# Tuning a nanobody against the small subunit of molybdopterin converting factor

A phenylalanine sat at the heart of this binding site, on a strand leading into two prolines and a glycine-rich tail. It belonged to the target, the molybdopterin converting factor small subunit from Bacillota. Every structure and binding outcome here was computed, and none was measured.

Target sequence: MIEVRLFATFREGREKVQFLDPKTYKNAYEVLDYLQIPYEDVAIYLINGRHAKLDDYIKEGDILAIFPPVGGG

Starting nanobody: EVQLVESGGGLVQPGGSLRLSCAASGFTSIPILTAWYRQAPGKGRELVAGITYDGEIIYADSVKGRFTISRDNAKNTLYLQMNSLRPEDTAVYYCAAFVNNPRRRTSYIDYWGQGTLVTVSS

The two are predicted to dock like this:
């Protein structure tokens, strides 16, 4: 399983932590599709505390953190 | 001009404590995230603790329960209280801030301090 931590406005209507199967979701694009979060709404993306690209592969045990821009976007 | 200046690093024995400070100046907008990162020899920088613009606090699992991040908005200062230090906490600690990119809302501009060395050793 991977742990997906959502922040700020991404928590509206969603659990702030999601647990997903990395066999099903290979990168952040697929996670964002599942969550129905537009790719253009992601300002910061971290894998295990390290800045990552949306197409970087995700592996078992990874912790993702996803942040939107500060309001008024 | 944006500046981040860290202080408080040093040599400490295992089990000891240190308090890091980061003085911030020159920001014209609220950062998405203001955080402490660390970089151990031969490794990439990794998030240690952070505070989002709406006040949510984040910790790396490895420091949870031992480190406390806080912010004094009146002084524009970010703190990291580090307790129960271990040799594996040895690293250069960086203060960082991530602000909206005014040209592209889906990216950020990152600012980093110079780093302050923390060595945990007998």
């Amino acid at each position: 399983m991977i742990e997906v931590r959502l922040f700020a406005t991404f928590r509206e209507g969603r659990e702030k932590v999601q647990f997903l199967d990395p066999k099903t979701y290979k990168n952040a694009y697929e996670v964002l599709d599942y969550l129905q979060i537009p790719y253009e709404d992601v300002a910061i993306y971290l894998i295990n505390g390290r800045h990552a690209k949306l197409d970087d592969y995700i592996k078992e045990g990874d912790i993702l953190a996803i942040f939107p821009p500060v309001g008024g976007g | 001009e944006v500046q981040l200046v860290e202080s408080g690093g040093g040599l400490v024995q295992p089990g000891g404590s240190l308090r890091l400070s980061c003085a911030a100046s020159g920001f014209t907008s609220i950062p998405i995230l203001t955080a402490w990162y660390r970089q151990a020899p031969g490794k990439g920088r990794e998030l240690v603790a952070g505070i989002t613009y709406d006040g949510e606090i984040i910790y790396a699992d490895s420091v949870k329960g031992r480190f406390t991040i806080s912010r004094d908005n009146a002084k524009n200062t970010l703190y990291l209280q580090m307790n129960s230090l271990r040799p594996e906490d040895t690293a250069v600690y960086y203060c960082a801030a991530f602000v909206n990119n005014p040209r592209r809302r889906t990216s950020y501009i990152d600012y980093w301090g110079q780093g302050t060395l923390v060595t945990v050793s007998s």

That phenylalanine, Phe67, formed a hydrophobic surface with the target's Phe7 and Ile44, bordered by the charged Arg11, Glu40 and Asp41. The nanobody met it with its three binding loops, CDR1 to CDR3, and part of its framework. Each trial made one mutation in the parent, meaning the best design up to that point.

## 1. T106G

With T106G made, predicted recognition of the target improved greatly. In CDR3, Thr106 had rested against the target's Glu40, whereas glycine formed a backbone-to-backbone hydrogen bond with it. Threonine's branched side chain may have been an awkward fit so close to the target. This variant became the parent.

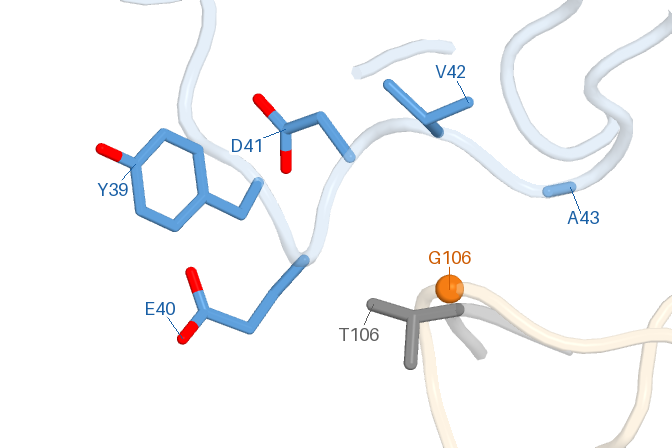
T106G beside target residues Tyr39 to Ala43, with the old side chain in gray, the new residue in orange and the target in blue. Each close-up shows one of several predicted models, with close polar atoms joined by dashes; only those that persist from model to model count as bonds in the text.

## 2. N100D

According to the prediction, the N100D variant bound far worse than the parent. Like Asn100 in CDR3, aspartate touched the target's Pro69 and Val70 and hydrogen-bonded to the Val70 backbone. However, the binder's Ile32 and Arg105 lost touch with Pro69, and its Tyr108 stopped packing against target His51. A negative charge was probably costly beside this nonpolar stretch.

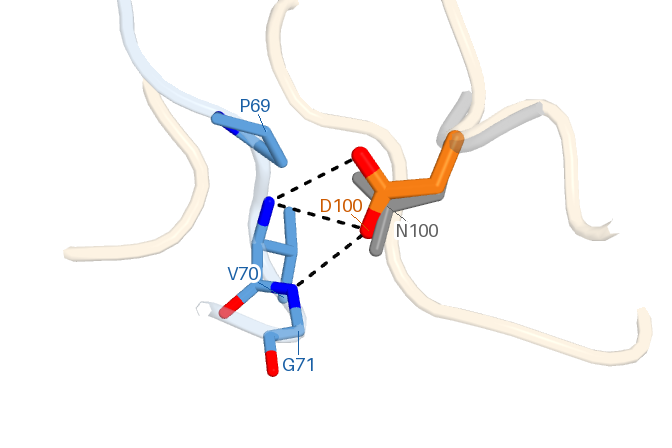
N100D with the target's Pro69, Val70 and Gly71.

## 3. T52V

In the model, T52V rendered the binder stickier toward the target. Thr52 in CDR2 had touched target Phe7 and Phe67. Valine touched only Phe67, but the binder's Ile58 gained contact with that ring, and its Tyr53 gained packing and a hydrogen bond at target Pro69. Replacing a hydroxyl with a methyl likely suited the aromatic surface. The mutation was carried forward.

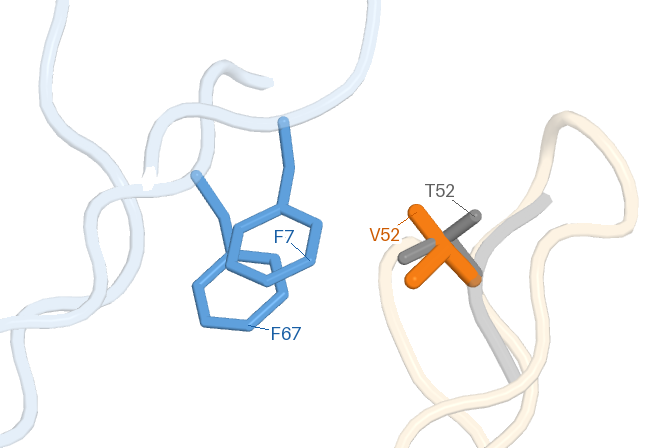
T52V with the target's Phe7 and Phe67.

## 4. N100F

When it came to N100F, computed binding got much worse. Asn100 had nestled against the target's Pro69 and Val70, but the variant could not be placed reliably on the target. The ring may have been too large, though there were no trustworthy contacts to confirm it.

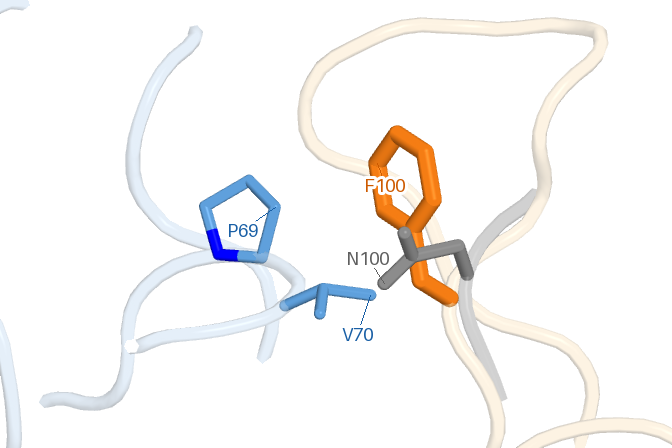
N100F with the target's Pro69 and Val70.

## 5. E56K

With E56K in place, recognition was predicted to deteriorate. Glu56 in CDR2 had formed a salt bridge with target Arg11. Lysine kept the contact with target Phe7 but put a positive charge near the arginine, presumably turning attraction into repulsion.

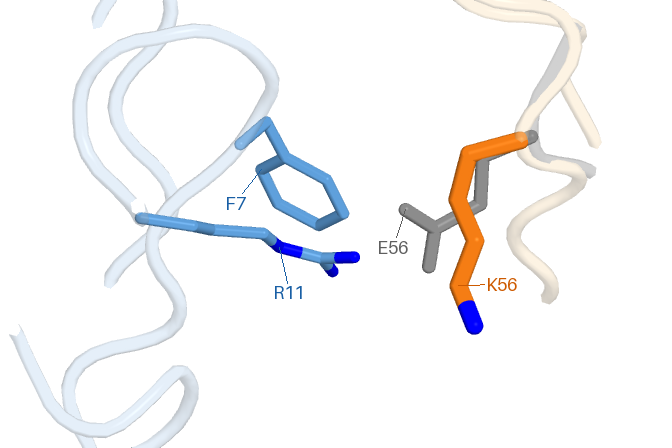
E56K with the target's Phe7 and Arg11.

## 6. S107I

The prediction had the S107I variant binding far worse than the parent. Ser107 in CDR3 had only grazed the target's Val42 and Ala43, and isoleucine found no lasting contact. The binder's Arg105 lost contacts with target Glu40 and Gly72, and its Tyr108 lost packing against His51. The added bulk may have displaced the loop.

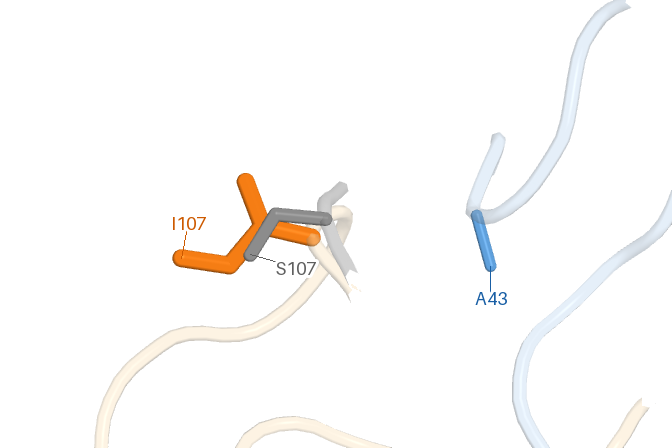
S107I with the target's Ala43.

## 7. D54F

As modelled, D54F made the binder much less sticky. Asp54 in CDR2 had leaned on target Ala8, while phenylalanine settled against nothing on the target. Next door, the binder's Tyr53 lost its packing against target Pro69. This spot seemed better suited to a small polar residue than to a large ring.

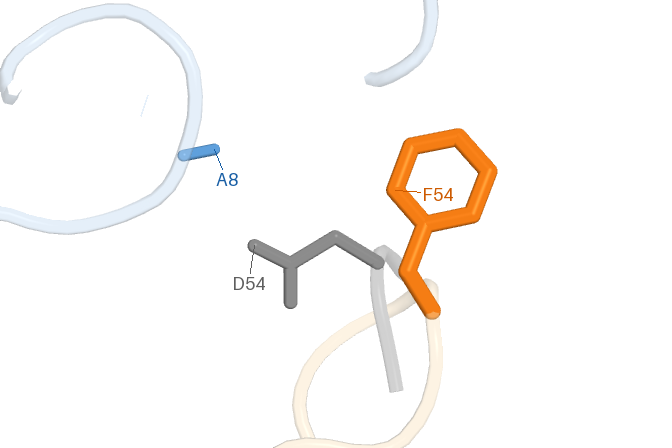
D54F with the target's Ala8.

## 8. V52M

As for V52M, predicted binding got worse. Methionine reached target Phe7 as well as Phe67, but the binder's Tyr53 lost its hold on target Pro69, and its Asp54 parted from Ala8. The longer side chain probably gained its contact by pushing the neighboring part of CDR2 away.

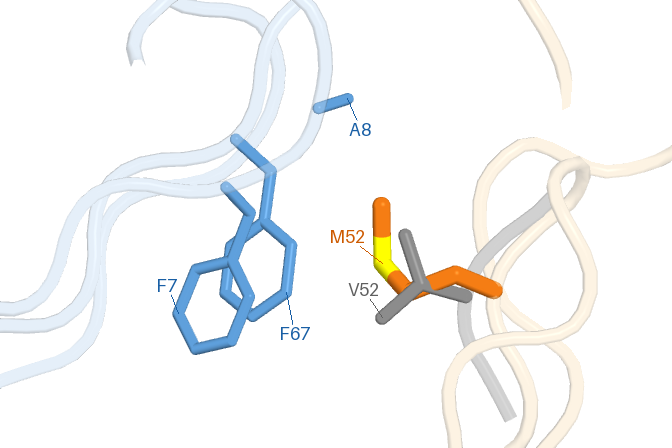
V52M with the target's Phe7, Ala8 and Phe67.

## 9. I58L

With I58L made, recognition was expected to continue essentially unaltered. Both isomers lay against the target's Phe7 and Phe67, suggesting that this CDR2 position tolerated a change in branching when size and hydrophobicity were preserved. The parent kept Ile58.

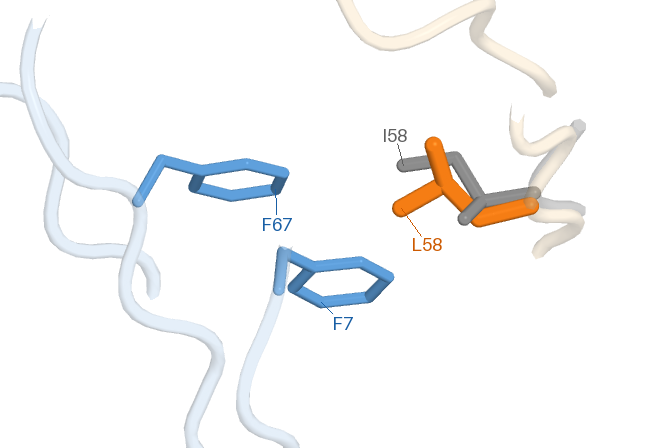
I58L with the target's Phe7 and Phe67.

## 10. I32F

According to the prediction, the I32F variant bound far more weakly than the parent. Ile32 in CDR1 had fitted among the target's Ile44, Pro69 and Val70. With phenylalanine, no dependable binding arrangement emerged, so crowding by the rigid ring remained only a plausible guess.

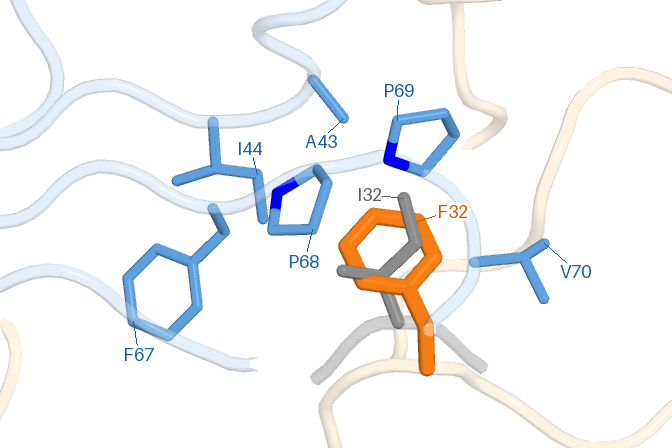
I32F with the target's Ala43, Ile44 and Phe67 to Val70.

## 11. D54N

In the computation, D54N rendered the binder stickier. Asparagine lay against target Ala8 just as aspartate had. Nearby, the binder's Val52 reached target Phe7, while its Glu56 left that ring, hydrogen-bonded to the Ala8 backbone and packed against Arg11. Removing a charge while keeping the shape may have let the acidic Glu56 settle more comfortably. This variant became the parent.

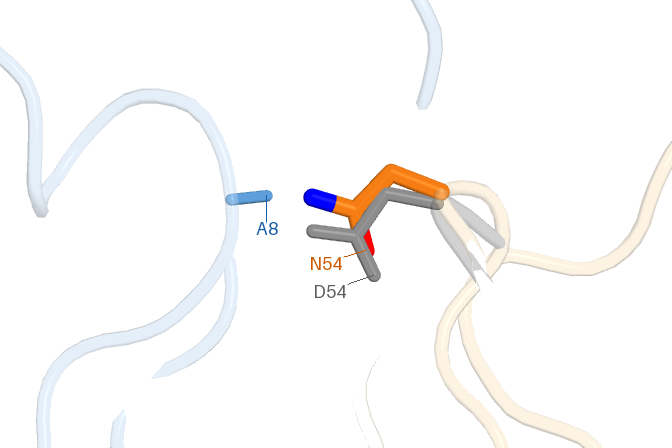
D54N with the target's Ala8.

## 12. S107W

When it came to S107W, modelled binding got far worse. Serine's light touch on target Val42 and Ala43 gave way to no stable contact, and the binder's Leu33 came away from target Phe67. As with isoleucine, the likely problem was a lack of room.

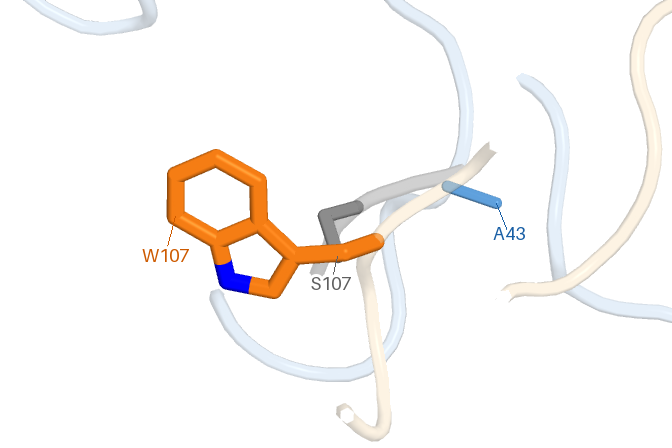
S107W with the target's Ala43.

## 13. G106S

With G106S in place, predicted recognition stayed about the same. Serine rested against target Glu40 without glycine's backbone hydrogen bond. That suggested the bond was dispensable, and that the first trial's gain owed more to shedding threonine's bulk. Gly106 stayed in the parent.

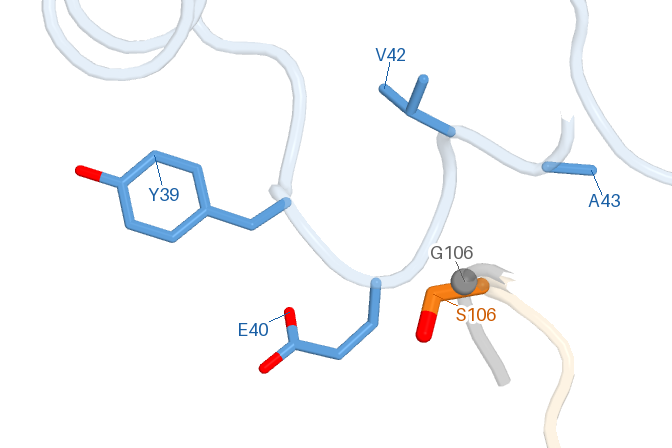
G106S with the target's Tyr39, Glu40, Val42 and Ala43.

## 14. R105K

The R105K variant was predicted to bind about as well as the parent. Lysine preserved this CDR3 position's contact with target Glu40 but lost the salt bridge to Asp41. Perhaps a positive charge near the acidic pair was enough. Arg105 was retained.

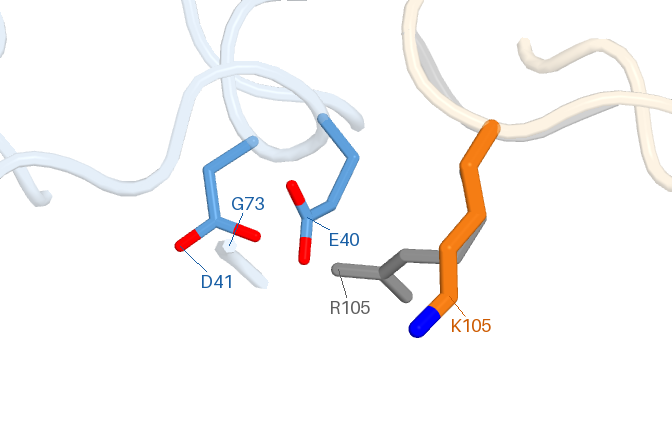
R105K with the target's Glu40, Asp41 and Gly73.

## 15. E56D

In the model, E56D left the binder about as sticky as before. Aspartate maintained the salt bridge and packing with target Arg11, along with the hydrogen bond to the Ala8 backbone. Taken with E56K, this implied that charge mattered more than length. The parent kept Glu56.

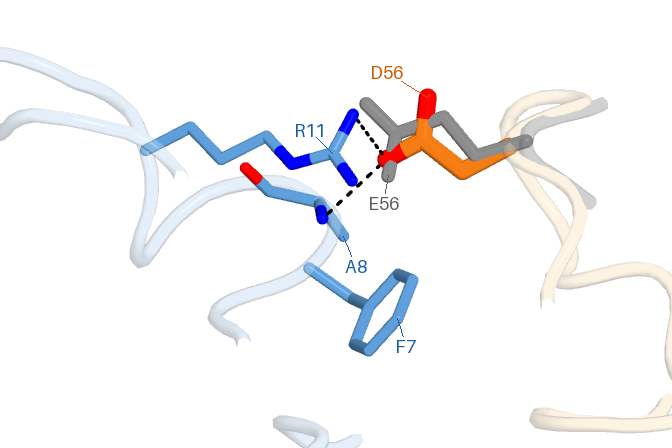
E56D with the target's Phe7, Ala8 and Arg11.

## 16. P31F

As for P31F, computed binding got worse. Proline and phenylalanine alike merely brushed target Val70 from CDR1. The binder's Ile30 gained contact with Val70, but its Leu33 and Ile58 both left target Phe67, and its Lys64 came near the like-charged target Arg5. Proline may have been helping by holding the loop in shape.

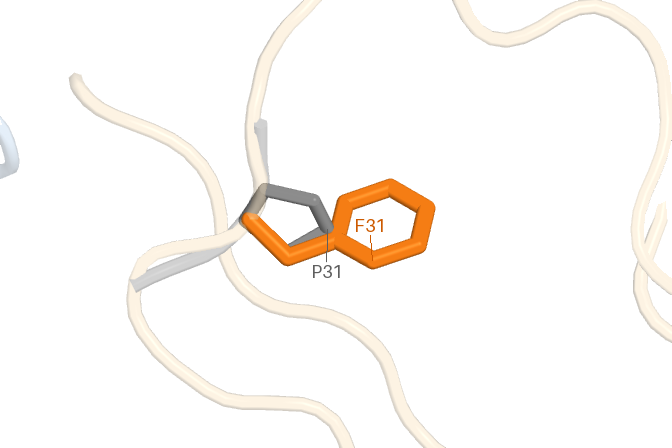
P31F, with no target residue near enough to be drawn.

## 17. N54P

With N54P made, recognition was predicted to deteriorate. Proline gave up asparagine's contact with target Ala8, and the binder's Tyr53 and Glu56 lost their links to that residue too. Proline's constrained backbone may have distorted the CDR2 turn, and the parent kept Asn54.

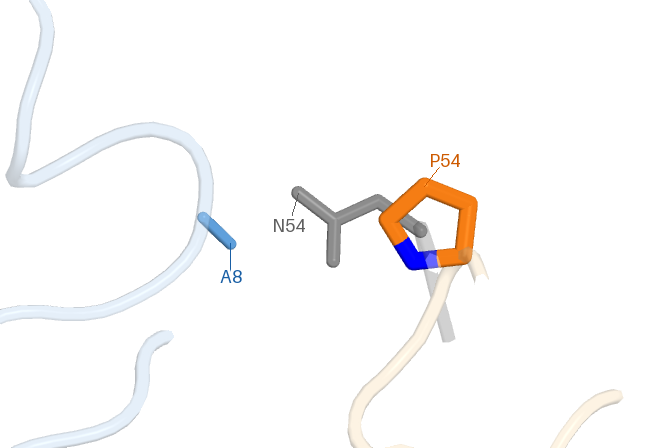
N54P with the target's Ala8.

## The best design

The overall best design carried T106G, T52V and D54N, and was predicted to bind far better than the starting nanobody.

Final sequence: EVQLVESGGGLVQPGGSLRLSCAASGFTSIPILTAWYRQAPGKGRELVAGIVYNGEIIYADSVKGRFTISRDNAKNTLYLQMNSLRPEDTAVYYCAAFVNNPRRRGSYIDYWGQGTLVTVSS

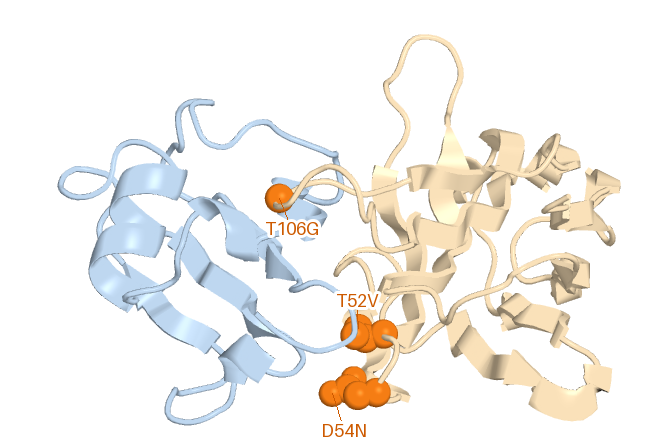
The whole final complex, with the target in pale blue, the binder in pale orange and the side chains that differ from the start as orange spheres.

## What this target wants from a binder

The predictions favored compact aliphatic side chains over the target's hydrophobic center: valine at binder position 52 and isoleucine or leucine at 58 against Phe7 and Phe67, and isoleucine at 32 against Ile44, Pro69 and Val70. The binder's Leu33, Tyr37, Leu47, Tyr53, Asp61, Phe98 and Tyr108 also carried the interface, though none was varied.

Around that center, they favored neutral asparagine at binder positions 54 and 100, and either acidic residue at 56 facing target Arg11. Near target Glu40, arginine or lysine served at 105, and glycine or serine at 106.

The changes to avoid, by these predictions, were extra bulk at binder positions 32, 52, 54, 100 and 107, negative charge at 54 or 100, positive charge at 56, proline at 54 and threonine at 106. The binder's Pro31 and Ser107 hardly met the target, yet the predictions preferred both to every larger replacement tried.